A phenylalanine on a strand of a bacterial mRNA interferase offers a binder an aromatic ring to rest against. A proline, a tyrosine and a valine extend this nonpolar surface, and polar and charged residues border it.

The target's sequence is: MVKQVQRGEIYFANFEKGEGCEQNGTRPVLIIQNDVGNRFSPTTIVALITSVTKKLDLPTHIELPNQISLLPYHSVVLLEQLKTIDKNRLEDRVSKLDQHYMQKVNEGLSISLGMHPDFT

The starting design is a helical minibinder of 75 residues: GDPELERLKAEFKDARARLQAAEARHNRDGVLREHHEAWEQATADLWLHLIRKLRIEDADEVAAVFNEVVRELDQ

Predicted complex (target, then binder):
Amino acid sequence: MVKQVQRGEIYFANFEKGEGCEQNGTRPVLIIQNDVGNRFSPTTIVALITSVTKKLDLPTHIELPNQISLLPYHSVVLLEQLKTIDKNRLEDRVSKLDQHYMQKVNEGLSISLGMHPDFT
Amino acid sequence: GDPELERLKAEFKDARARLQAAEARHNRDGVLREHHEAWEQATADLWLHLIRKLRIEDADEVAAVFNEVVRELDQ
């Protein structure tokens, strides 16, 4: 399956067993790689998404209400958990975040990657 | 007619019940996280099956169908 993905889209993605004890699984992810890379690379860069079980007040966690993400649960983007994955691991597209939420994501990425002046 | 759907519904119901039981027992965060991840996996499998089987292109429609299927499991 060949996918053309865009920054800001949410997909379910398949992850293989990690080093150690992590099991295979399908998890939601947010595409954060620039669209030039998305067009020309067999890989993309994603941030992990998980359900909200505890509210953490971290600037790298972006909460997504289900009416925004269109995931079947209240979720959070973990901008400190970034992965490069082969596009073949992407399943179906769930949604695409609007500019308002992507501005929040961009700020959180700057913090996570040490590019924000208040967190250097 | 759709034995894979029936299997996925059963797996979702089981994972949800195990999570609820773990919550009721006040299991430690690590155990609860494992049950949450199992429930999220079962949710994803069911969700992906529905979108593909029904050829739904509208994300709001997928959410509505998913919620109806889950509601029927409690009946």

All structures here are predictions, and every outcome is computed from their interfaces rather than measured. The binder meets the target mainly through its second helix, with a small contribution from its third. Each design is built on, and compared with, the best one so far, called the reference. At first, that is the starting design.

What happens when the binder takes both His36→Phe and Leu48→Ile? Both sit in the second helix, where His36 rests against the target's Thr53 and Leu48 against its Phe12, Glu91 and Asp92.

Result: The design scores far below the reference. No reliable arrangement of the two proteins is predicted, so there are no new contacts to inspect, and this pair alone cannot show which replacement is responsible.

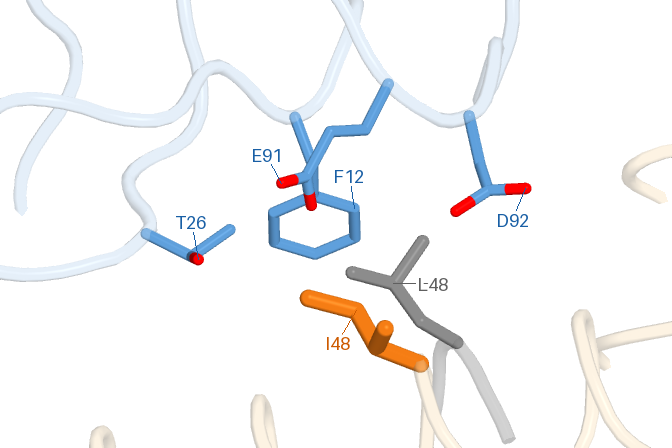
Leu48→Ile is shown with the old side chain in gray, the new one in orange, and the target's Phe12, Thr26, Glu91 and Asp92 in blue. These views use one predicted model apiece and draw its polar contacts as dashes; some don't hold up in repeat predictions, and the text doesn't count them.

How does the binder fare with Asp29→Gln and Leu48→Phe? Asp29, in the second helix, forms a salt bridge with the target's Lys54, while Leu48 lies against the target's Phe12 and the two acidic residues.

Result: This pair also scores far below the reference, and its placement on the target is uncertain. Glutamine lacks the charge for a salt bridge and phenylalanine needs more room than leucine, so either could contribute.

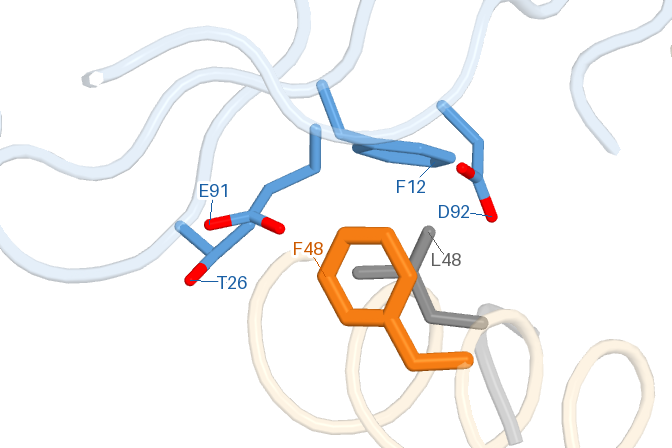
Leu48→Phe appears beside the target's Phe12, Thr26, Glu91 and Asp92.

What does Ala44→Val do? The binder's Ala44, also in the second helix, sets its methyl group against the target's Phe12 and Thr26.

Result: The design scores about level with the reference and is not kept. Valine retains both contacts and reaches the target's Tyr73. Elsewhere, the binder's Leu48 loses touch with the target's Glu91, and the binder's Glu37 comes near the like-charged Glu22 of the target. These small gains and costs may cancel.

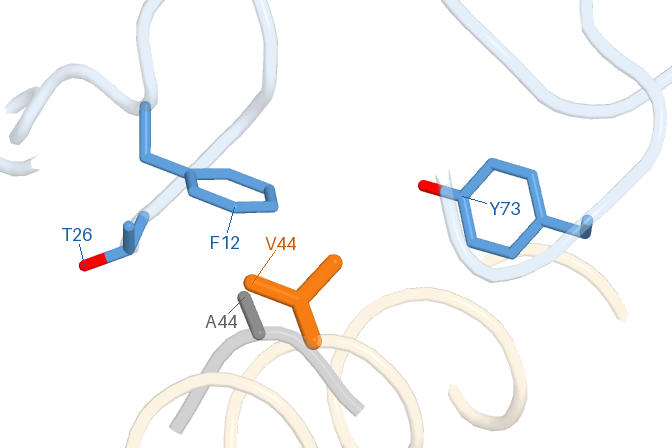
Ala44→Val is drawn with the target's Phe12, Thr26 and Tyr73.

What about Ala44→Tyr at the same spot, together with Gln41→Ser? The binder's Gln41 lies against the target's Gly25 and Thr26 and hydrogen-bonds to the backbone of Thr26.

Result: The combination scores below the reference, with no dependable model of the complex. Serine may be too short to reach the target's backbone, and tyrosine may overfill a space that accepts valine, but the two effects are not separated.

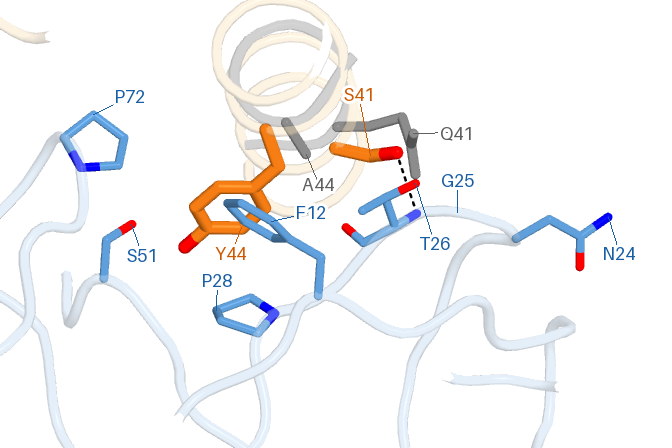
Ala44→Tyr and Gln41→Ser are shown among target residues including Phe12, Gly25, Thr26 and Pro72.

How does Trp39→Lys change the picture? In the reference, this tryptophan of the binder's second helix leans on Tyr73 in a target loop.

Result: The lysine design scores far below the reference and cannot be placed on the target with confidence. A thin, charged chain is probably a poor substitute for the broad aromatic face that tryptophan offers the tyrosine.

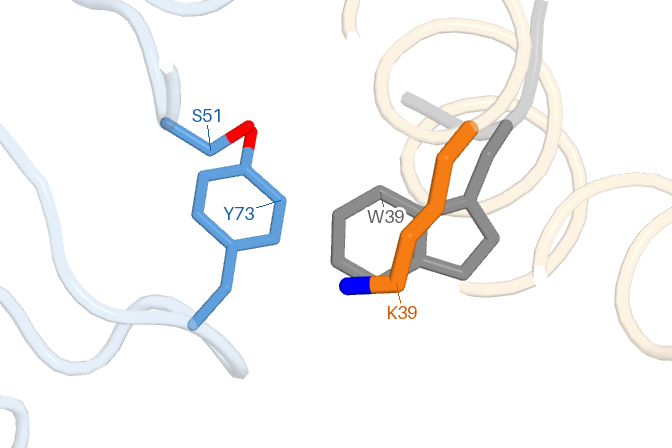
Trp39→Lys appears with the target's Ser51 and Tyr73.

What follows from Leu48→Trp alone? This puts a double ring where the binder's leucine meets the target's Phe12, Glu91 and Asp92.

Result: It scores far below the reference, again without a trustworthy predicted complex. Because nothing else changes, position 48 is sensitive in its own right. Tryptophan is hydrophobic too, so the likely difficulty is its size and shape.

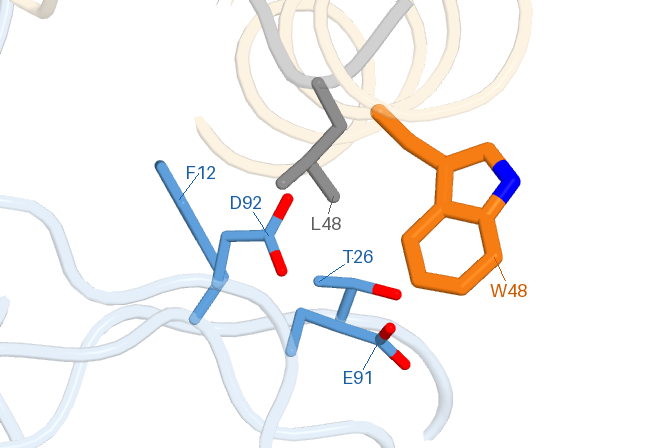
Leu48→Trp is drawn beside the target's Phe12, Thr26, Glu91 and Asp92.

And what of Leu48→Lys? The binder's leucine touches both the target's Phe12 and its acidic pair, and lysine brings a flexible chain with a positive tip.

Result: The design scores below the reference, though by less than the tryptophan version. Its position on the target is unresolved, so no salt bridge can be claimed. Flexibility or charge may soften the loss, but neither seems to make up for leucine's compact fit.

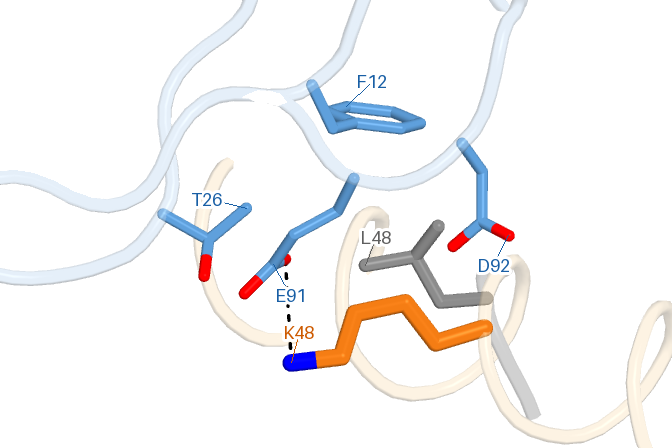
Leu48→Lys is shown near the target's Phe12, Thr26, Glu91 and Asp92.

What does a charge reversal in the third helix, Asp60→Arg, bring? The binder's Asp60 only grazes Leu70 in a target loop.

Result: This design scores above the reference and takes its place, so Arg60 is carried forward. The arginine also makes only glancing contact with the target's Leu70, and the contacts do not explain the gain.

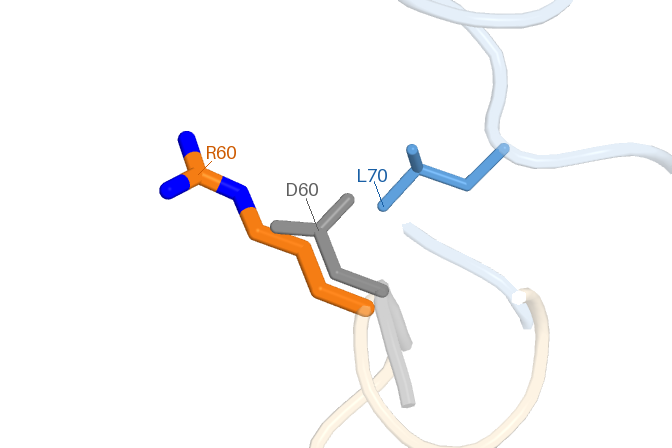
Asp60→Arg appears next to the target's Leu70.

How does His36→Phe behave by itself? In the current reference, the binder's His36 forms a hydrogen bond with the target's Ser51.

Result: It scores below the reference. Phenylalanine rests on the target's Thr53, but its ring cannot supply that hydrogen bond, which may account for the drop. The larger fall when it is paired with Leu48→Ile suggests that isoleucine carries its own cost, although the two comparisons use different references.

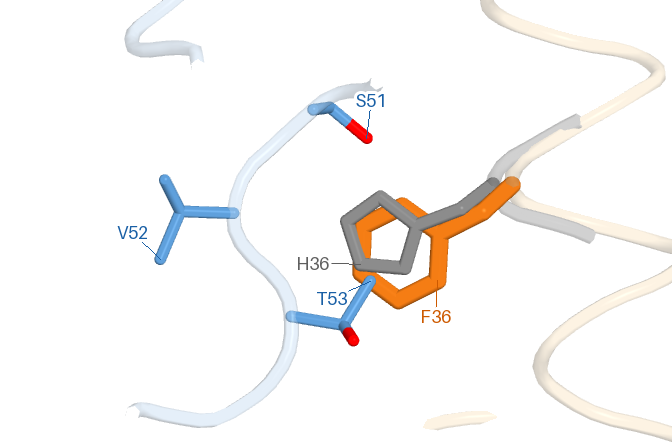
His36→Phe is drawn with the target's Ser51, Val52 and Thr53.

What is the effect of Ala63→Asn? This alanine, about one turn past Arg60 on the binder's third helix, scarcely reaches the target's Leu70.

Result: The asparagine design scores above the reference and succeeds it. Asn63 hydrogen-bonds to the backbone of the target's Leu70. The binder's Ala59 and Arg60 now settle against that leucine, and Ala59 also meets the target's Val94. The new bond plausibly anchors the third helix against the loop, letting nearby residues contribute as well.

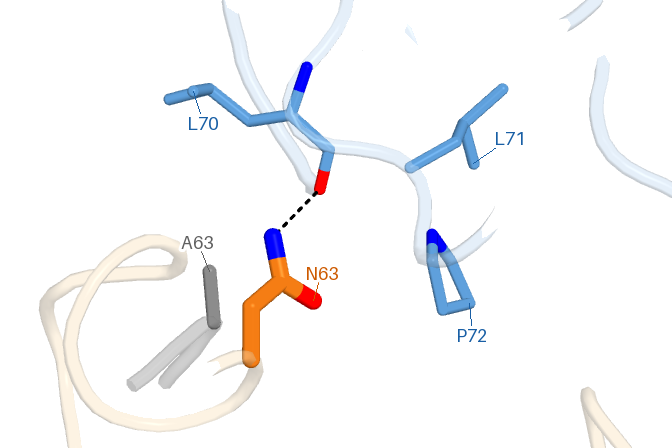
Ala63→Asn is shown beside the target's Leu70, Leu71 and Pro72.

What comes of a charge reversal in the second helix, Glu40→Arg? The binder's Glu40 hydrogen-bonds to the target's Thr50 and Ser51, including the Ser51 backbone, and lies against Ser51 and Tyr73.

Result: The replacement scores below the reference. Arginine still bonds to the target's Thr50 and Ser51 and touches both along with Tyr73, but the backbone bond disappears, as does the contact between the binder's Leu48 and the target's Glu91. The site may prefer a side chain that can accept hydrogen bonds, whereas arginine is a donor.

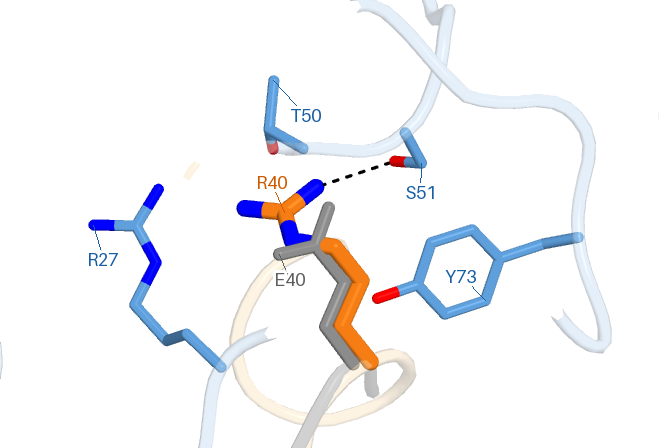
Glu40→Arg appears among the target's Arg27, Thr50, Ser51 and Tyr73.

How do Asp45→Gln and Ile51→Arg perform together? On the binder's second helix, Asp45 just brushes the target's Thr26, and Ile51 rests against the target's Asp92.

Result: The pair scores above the reference, and both replacements join Arg60 and Asn63 in the new one. Gln45 hydrogen-bonds to the target's Thr26. Arg51 stays against the target's Asp92, adds a salt bridge to it, and bonds to the backbone of the neighboring Arg93, while the binder's Leu48 loses contact with the target's Glu91. Longer reach at position 45 and complementary charge at position 51 are both plausible benefits, but neither is tested alone.

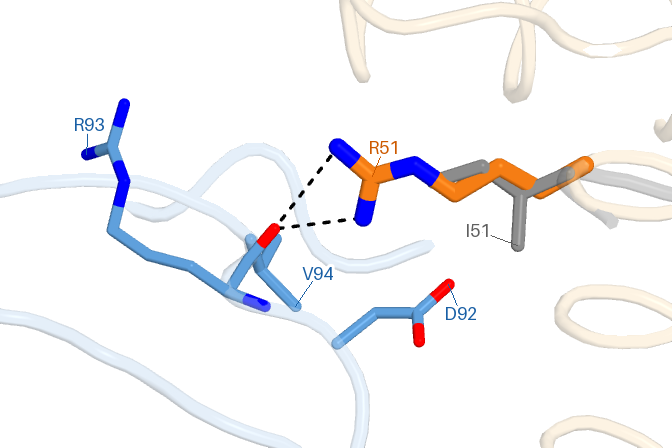
Ile51→Arg is drawn with the target's Asp92, Arg93 and Val94.

Where does Thr43→Phe leave the design? The binder's Thr43 is a small residue of the second helix that sits against the rings of the target's Pro72 and Tyr73.

Result: It scores far below the reference. Phenylalanine touches the same two residues, and the binder's Asn63 gains contact with Pro72. However, the binder's Glu40 parts from the target's Tyr73, and the binder's Phe66 from Pro72. The larger ring seems to crowd its neighbors away from this loop.

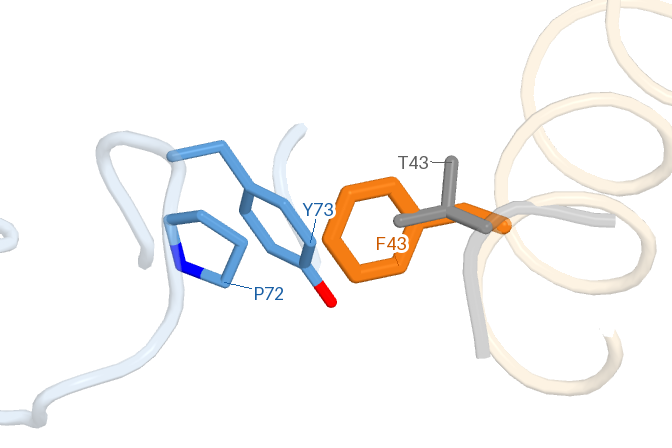
Thr43→Phe is shown against the target's Pro72 and Tyr73.

What if the aromatic ring moves one position along, through Trp47→Ile and Leu48→Tyr? The binder's Trp47 spans the target's Phe12, Pro72 and Val94, while the binder's Leu48 now touches Phe12 and Asp92.

Result: The design scores far below the reference. Ile47 reaches only the target's Pro72 and Tyr48 hardly meets Asp92, so neither covers Phe12. Farther along, the binder's Glu34, His36 and Glu37 gain contacts with the target's Glu22, Val52 and Cys21, respectively. The salt bridge to the target's Lys54 is lost, along with the contacts that the binder's His36 and Glu40 make with the target's Thr53 and Tyr73. This suggests that the helix shifts once its nonpolar center is altered, though the share of each replacement is unknown.

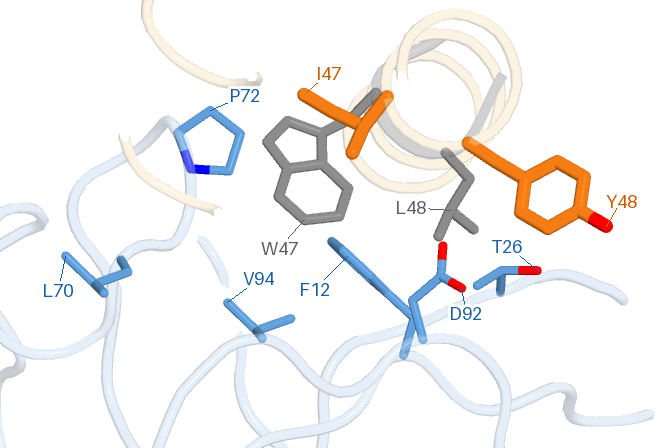
Trp47→Ile and Leu48→Tyr appear with target residues including Phe12, Pro72, Asp92 and Val94.

How does the interface respond to Glu40→Tyr with Gln41→Asn? The binder's Glu40 bonds to the target's Thr50 and Ser51. Its neighbor Gln41 lies on the target's Gly25 and Thr26, bonding to the Thr26 backbone and, in this reference, to Arg27.

Result: Together they score below the reference. Tyr40 touches the target's Arg27, Thr50 and Ser51, and bonds to Ser51 and the backbones of Ser51 and Val52, but gives up the Thr50 bond and the Tyr73 contact. Asn41 keeps only the bond to the Thr26 backbone, and the binder's His36 leaves the target's Thr53. The new bonds apparently do not offset these losses, and either replacement could be at fault.

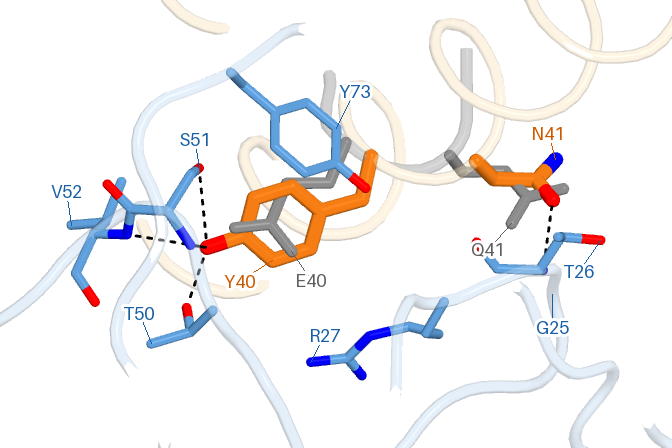
Glu40→Tyr and Gln41→Asn are drawn with target residues including Thr26, Arg27, Thr50, Ser51 and Val52.

What do Trp39→Glu and Asn63→Leu do in combination? The binder's Trp39 rests on the target's Tyr73, and the binder's Asn63 bonds to the backbone of Leu70 in the same target loop.

Result: This design scores below the reference. Glu39 finds no lasting partner on the target, while Leu63 lies against the target's Leu70 and Pro72 without the hydrogen bond. Both losses agree with the earlier single replacements at these positions, but their shares cannot be separated here.

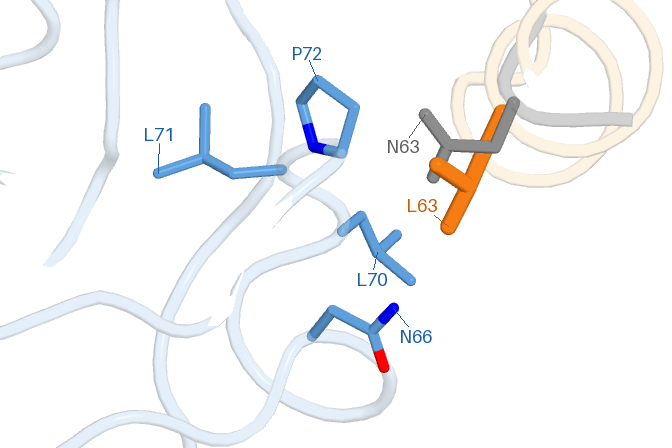
Asn63→Leu is shown beside the target's Asn66, Leu70, Leu71 and Pro72.

What happens with Ala38→Thr? This alanine on the binder's second helix makes only marginal contact with Gln23 in a target loop.

Result: The design scores about the same as the reference, which stays in place. Threonine likewise only skims the target's Gln23, so the position probably lies too far toward the rim for this modest replacement to matter.

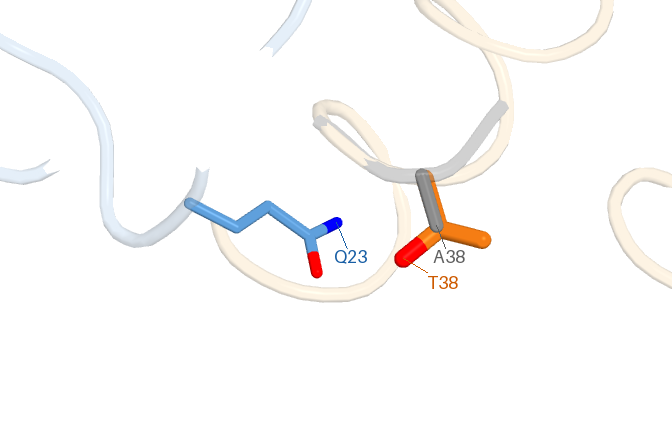
Ala38→Thr appears next to the target's Gln23.

The best design overall carries Asp45→Gln, Ile51→Arg, Asp60→Arg and Ala63→Asn. It scores far above the starting design, and its interface is predicted with confidence.

Its sequence is: GDPELERLKAEFKDARARLQAAEARHNRDGVLREHHEAWEQATAQLWLHLRRKLRIEDAREVNAVFNEVVRELDQ

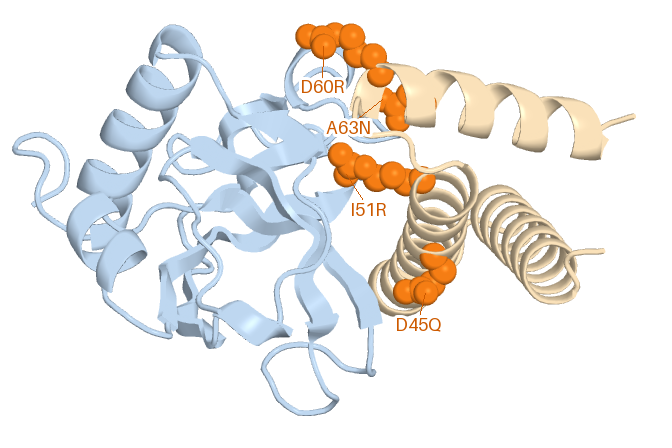
The whole final complex is shown with the target in pale blue, the binder in pale orange, and the side chains that differ from the start as orange spheres.

Against this target, the predictions favor a helix with a closely fitted nonpolar center: the binder's Trp47 and Leu48 over the target's Phe12, and the binder's Trp39 on the target's Tyr73. Between them, binder positions 43 and 44 are best kept small, with threonine at the first and alanine or valine at the second.

Around that center, they favor polar side chains with the reach to meet their partners. The binder's Glu40 bonds to the target's Thr50 and Ser51, with His36 close by, and the binder's Gln41 and Gln45 bond to the target's Thr26. Opposite charges meet at both ends, where the binder's Asp29 faces the target's Lys54 and the binder's Arg51 and Arg52 face the acidic patch of Glu91 and Asp92. On the binder's third helix, Asn63 engages the backbone of the target's Leu70, and Arg60 is preferred to aspartate for reasons that remain unclear.

The predictions disfavor large rings at binder positions 43 and 48, charged residues in place of Trp39 or Leu48, and replacements that give up the hydrogen bonds of His36 or Glu40.